Changing an antibody against LSm6, variant by variant

The target is U6 snRNA-associated Sm-like protein LSm6 from Basidiomycota: MSSPEPQGEPQPVSGSPSEFLRNIVGKRVKVRIGSGVDYTGLLTCLDGYMNVALEQAEEWAGEVKTAAYGDCFLRGNNVLYISALEDL

The starting antibody Fv, with heavy (HC) and light (LC) chains each numbered sequentially: VH: EVQLVESGGGLVQPGGSLRLSCAASGFDLEYVQMHWVRQAPGKGLEWVARIFIKIGDTRYADSVKGRFTISADTSKNTAYLQMNSLRAEDTAVYYCARRPVLDDDPDDQGFYWGQGTLVTVSS VL: DIQMTQSPSSLSASVGDRVTITCRASQDINKFSTGMMAWYQQKPGKAPKLLIYWASTLESGVPSRFSGSGSGTDFTLTISSLQPEDFATYYCQQVFNGLYTFGQGTKVEIK

Every structure and outcome here is a computed prediction, and none comes from a binding experiment.

What does HC R50D + LC F32R do to the starting design?

Result: Predicted affinity falls sharply, and the starting design remains the current lead. Originally, HC R50 forms a salt bridge with target E55, and LC F32 rests against target I33 and Y39. The variant cannot be placed reliably. An acid facing an acid and a charge in a hydrophobic patch are both plausible causes.

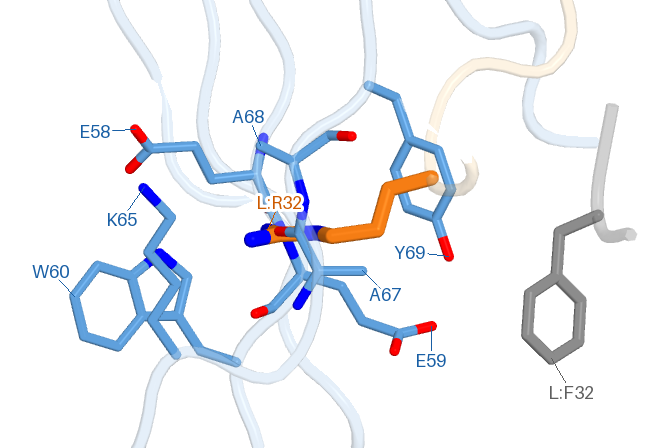
LC F32R, overlaid on the earlier pose near target E59, W60 and Y69, with the old side chain gray, the new one orange and the target blue. In every panel, a dashed line is a polar contact in that particular model; the text goes by what most predictions agree on, which may be fewer bonds.

What about HC Y31L + HC D103I?

Result: The variant is expected to be a stronger binder and becomes the current lead. HC I103 keeps the backbone hydrogen bond to target L46, adds one to G48, and packs against C45 and D47. Replacing an acid with a nonpolar group beside target D47 probably helps, though neither change is tested alone. HC L31 retains contact with target R22 but gives up V25.

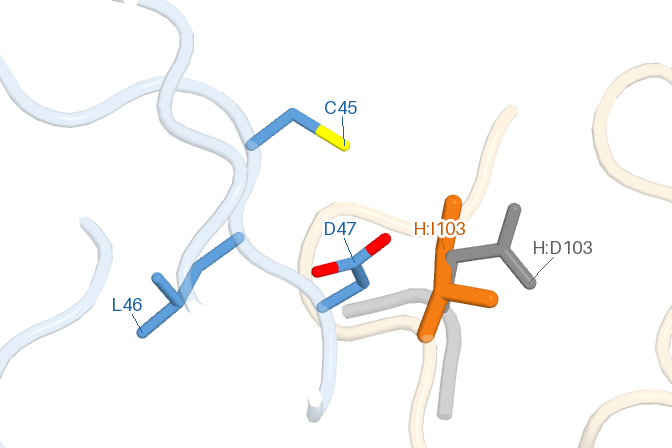
HC D103I beside target C45, L46 and D47.

How does HC F52L + LC F32L compare?

Result: Predicted affinity is lower. HC L52 trades target T44 for L42, while LC L32 trades target C72 and L74 for Y69. Nearby, HC K54 loses its hydrogen bonds to the target backbone at N23 and V25. Leucine may fill one or both sites less well than a ring.

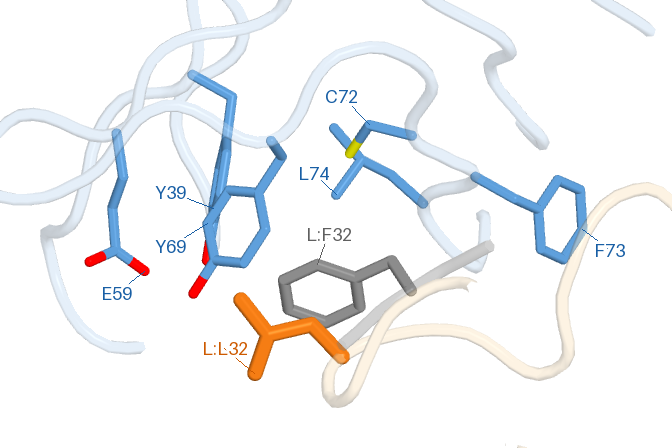
LC F32L among target Y39, Y69, C72 and L74.

What happens with HC I55M + HC L102F?

Result: Predicted affinity decreases greatly. In the current lead, HC I55 touches target G26 and L42, and HC L102 nestles among target L21, R22, V25 and L46. No dependable pose emerges for the variant, so crowding by the larger ring is only a guess.

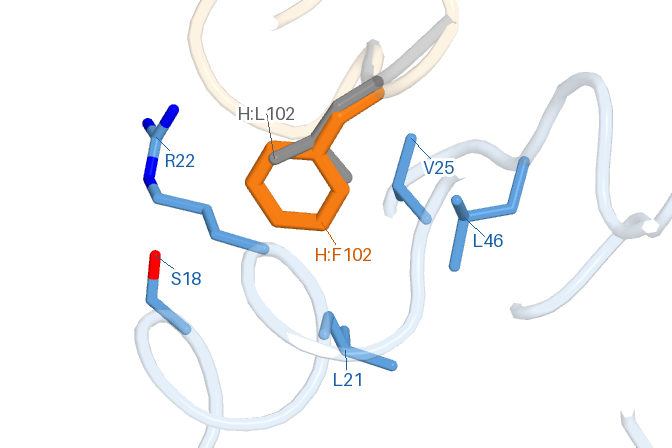
HC L102F near target L21, R22, V25 and L46.

How does LC W54D + LC F96H fare?

Result: It is far inferior by the score. LC W54 spans target C45, D47, N51 and F73, whereas aspartate only grazes F73, and the antibody shifts. LC position 96 hardly reaches target D71 with either side chain. That suggests the main cost is exchanging a broad ring for a small acid near target D47.

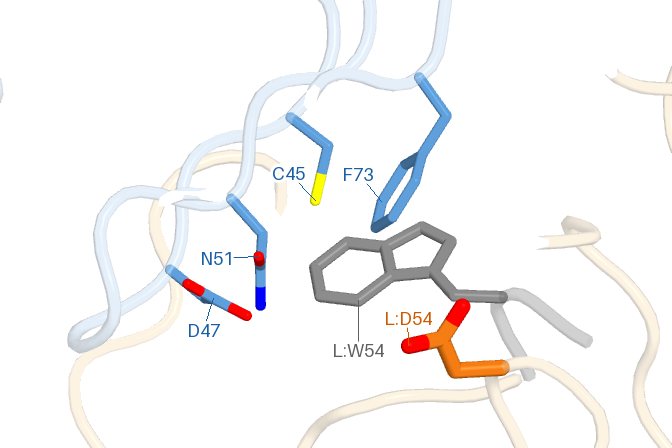
LC W54D with target C45, D47, N51 and F73.

What follows from LC N30V + LC K31M?

Result: The variant is expected to be a much weaker binder. Both original residues lie against target Y69, and with these nonpolar replacements the antibody's placement becomes uncertain. The loop may need some polarity here, but the contacts do not settle it.

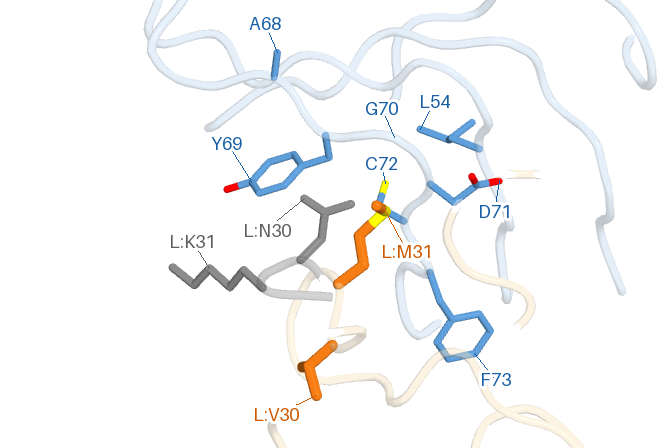
LC N30V + LC K31M, overlaid on the earlier pose near target Y69, G70 and D71.

And HC K54H + LC N30T?

Result: Predicted affinity is far lower. HC K54 hydrogen bonds to the target backbone at R22, N23 and V25, an arrangement the shorter histidine probably cannot reproduce. The variant has no trustworthy pose, and the LC change beside target Y69 could also contribute.

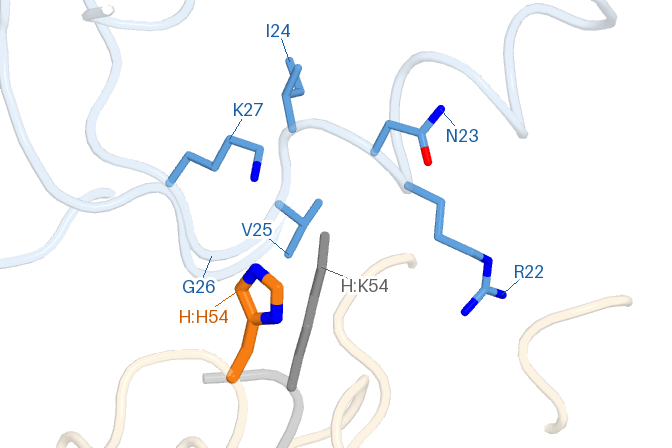
HC K54H beside target R22, N23 and V25.

What is the effect of LC K31P + LC F32L?

Result: Predicted affinity is essentially unchanged, and the current lead stays. Proline gives up the contact LC K31 makes with target Y69, while LC L32 still reaches target Y39, C72 and L74. The lysine's contact appears dispensable in this pairing.

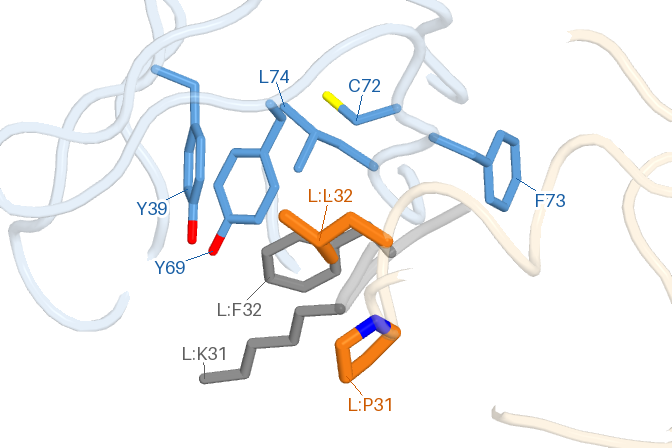
LC K31P + LC F32L with target Y39, Y69, C72 and L74.

Where does HC R50K + LC F96L land?

Result: Predicted affinity falls steeply. HC K50 preserves the salt bridge to target E55, and LC L96 loses only a faint contact with target D71. Yet the antibody shifts, and packing is lost between HC L31 and target R22 and between HC K54 and target V25. Conserving a charge does not guarantee the same geometry.

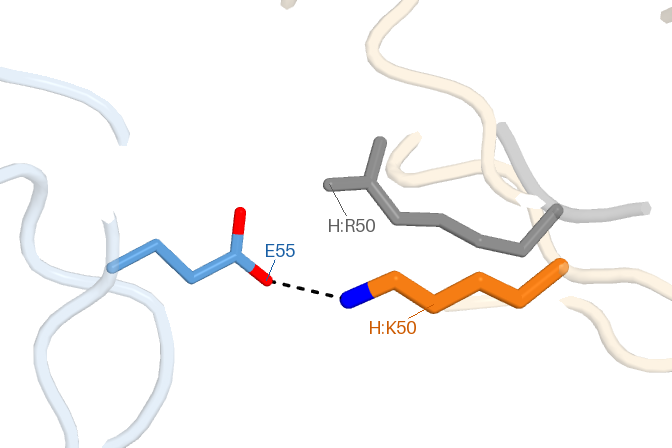
HC R50K and target E55.

What comes of HC D57N + LC M36L?

Result: Predicted affinity rises, and both changes are carried forward. HC D57 sits close to target E55, so a neutral asparagine plausibly relieves repulsion while only brushing target L42. LC L36 packs along target D71, C72 and F73, where methionine meets A53 and F73. Either change could supply the gain.

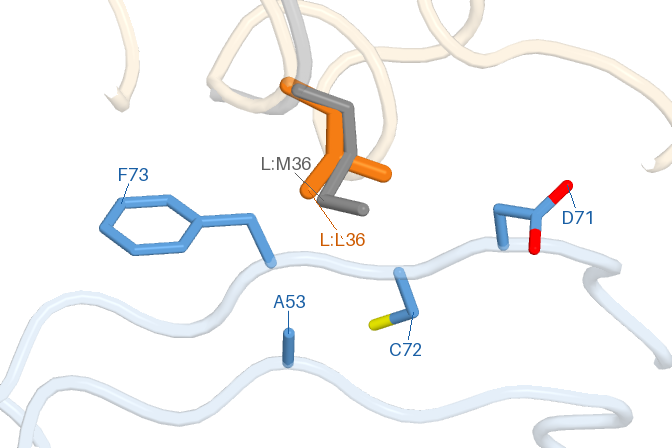
LC M36L with target A53, D71, C72 and F73.

How about HC I53V + LC F32L?

Result: The variant is expected to be a weaker binder. HC position 53 has no lasting target contact either way. LC L32 loses the ring's contact with target L74 and the backbone hydrogen bond to F73, and LC S33 loses its bond to target D71. The LC change is thus the likelier cause.

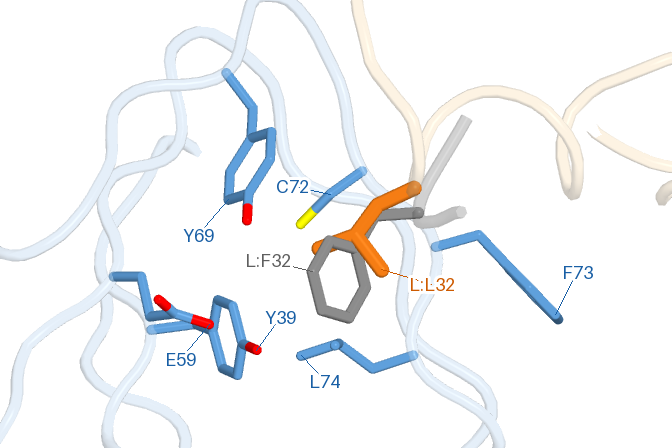
LC F32L near target Y39, Y69, F73 and L74.

What does HC V101L + LC N30S bring?

Result: Predicted affinity decreases sharply. HC L101 keeps valine's contact with target V25 and its backbone bond to L46. LC S30, however, only skims target Y69, where asparagine packs. Losses elsewhere include the contacts of HC I55 with target G26 and LC L36 with target C72.

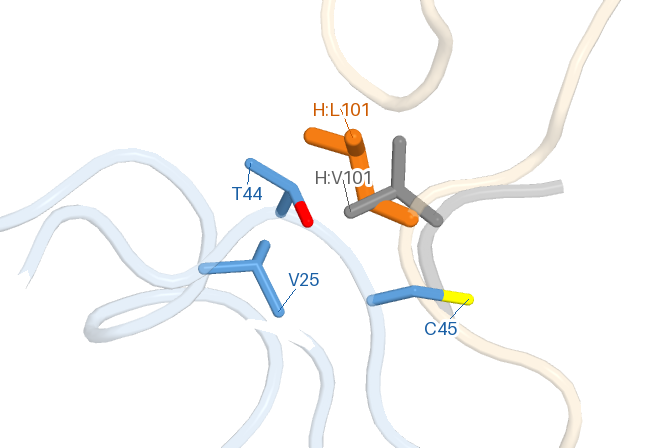
HC V101L beside target V25, T44 and C45.

What if the pair is HC V101L + LC F32L?

Result: This variant is inferior by the score. Both positions keep their target partners, and HC F52 gains contact with target L42, so the contacts do not explain the decline.

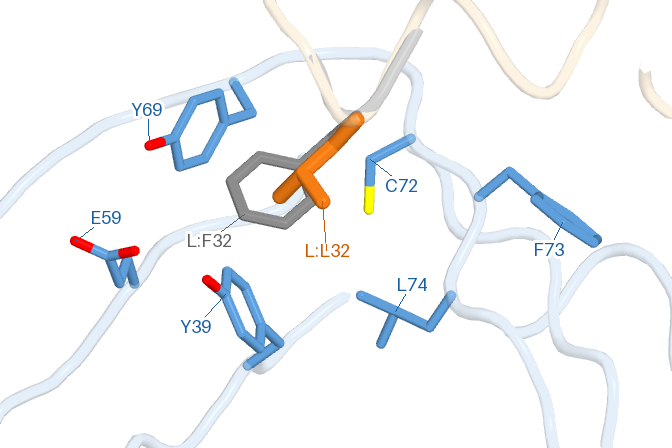
LC F32L among target Y39, Y69, C72 and F73.

How does HC V101L + LC T34A do?

Result: Predicted affinity increases, making this the current lead. HC L101 keeps its partners, and LC position 34 has no steady target contact before or after. HC F52 gains target L42, while HC L31 loses target R22 and LC N97 loses its bond to target D71. Since HC V101L also appears in variants predicted to be weaker, its companion change seems decisive, perhaps through loop shape.

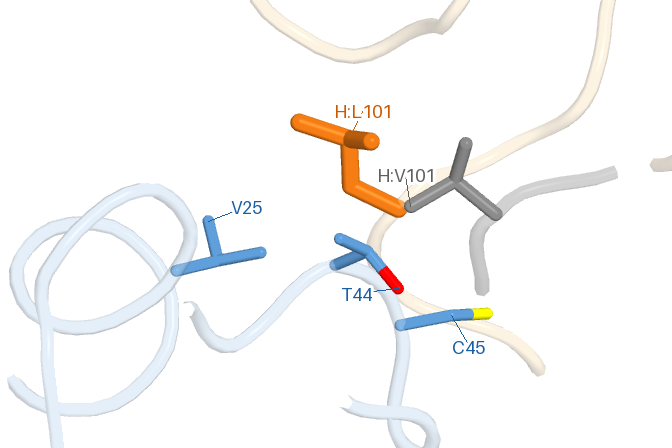
HC V101L with target V25, T44 and C45.

What happens with HC F52I + LC G35E?

Result: Predicted affinity is lower. HC F52 covers target G26, L42 and T44, but isoleucine reaches only L42, and neighboring HC I55 loses its packing too. LC E35 gains firmer contact with target F73, which apparently cannot make up for the missing ring.

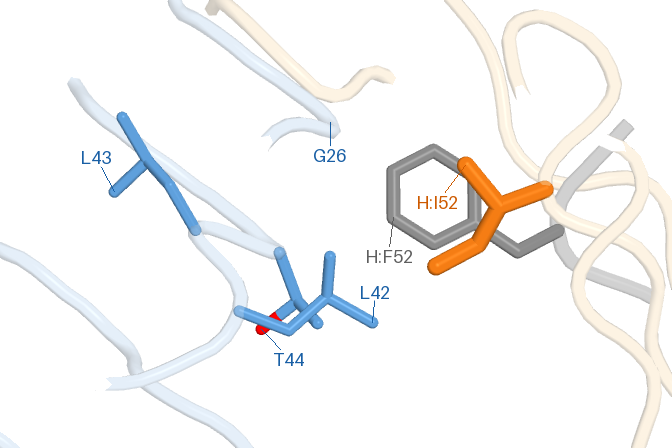
HC F52I near target G26, L42 and T44.

And HC R99Q + LC G35E?

Result: Predicted affinity holds about level, and neither change is kept. HC position 99 has no stable target contact in either form. LC E35 packs against target F73 and forms a salt bridge with R75, but HC D105 and HC D107 lose their bridges to target R22. These effects may cancel.

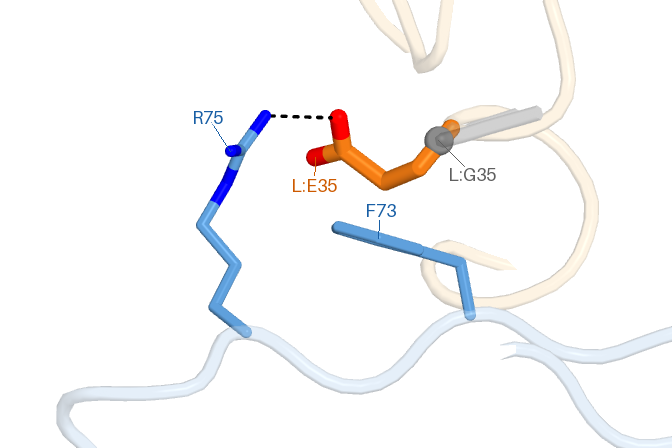
LC G35E beside target F73 and R75.

The best design overall carries HC Y31L + HC D57N + HC V101L + HC D103I + LC T34A + LC M36L and is expected to be a much stronger binder than the start: VH: EVQLVESGGGLVQPGGSLRLSCAASGFDLELVQMHWVRQAPGKGLEWVARIFIKIGNTRYADSVKGRFTISADTSKNTAYLQMNSLRAEDTAVYYCARRPLLIDDPDDQGFYWGQGTLVTVSS VL: DIQMTQSPSSLSASVGDRVTITCRASQDINKFSAGLMAWYQQKPGKAPKLLIYWASTLESGVPSRFSGSGSGTDFTLTISSLQPEDFATYYCQQVFNGLYTFGQGTKVEIK

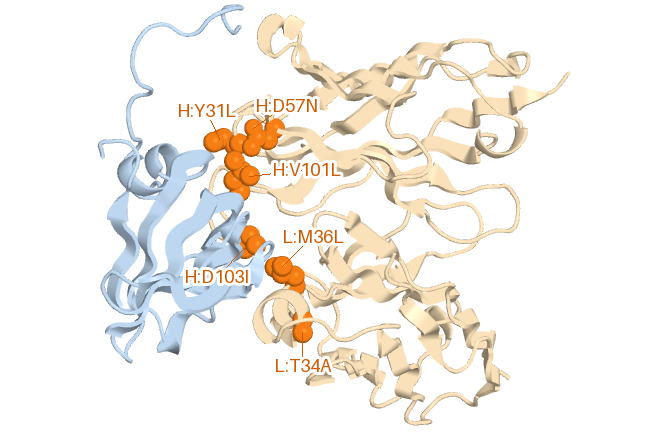
The final complex, with the target pale blue, the antibody pale orange and side chains that differ from the start as orange spheres.

Against LSm6, the predictions favor aliphatic side chains at HC 101 to 103, covering target L21, V25, C45 and L46 while the loop's backbone bonds to L46. They favor aromatic rings at HC 52 over target G26, L42 and T44, at LC 54 over target C45, N51 and F73, and at LC 32 among target Y39, Y69 and L74, where variants with leucine at best break even. Leucine at LC 36 suits the target stretch from D71 to F73.

Among polar residues, the favored designs keep HC K54 against the target backbone, HC R50 and HC R59 beside target E55, HC D105 and HC D107 beside target R22, and LC N30 against target Y69. They avoid acids at HC 50, HC 57, HC 103 and LC 54, which lie near target E55 or D47. Because the changes come in pairs, each of these single-position preferences remains an inference.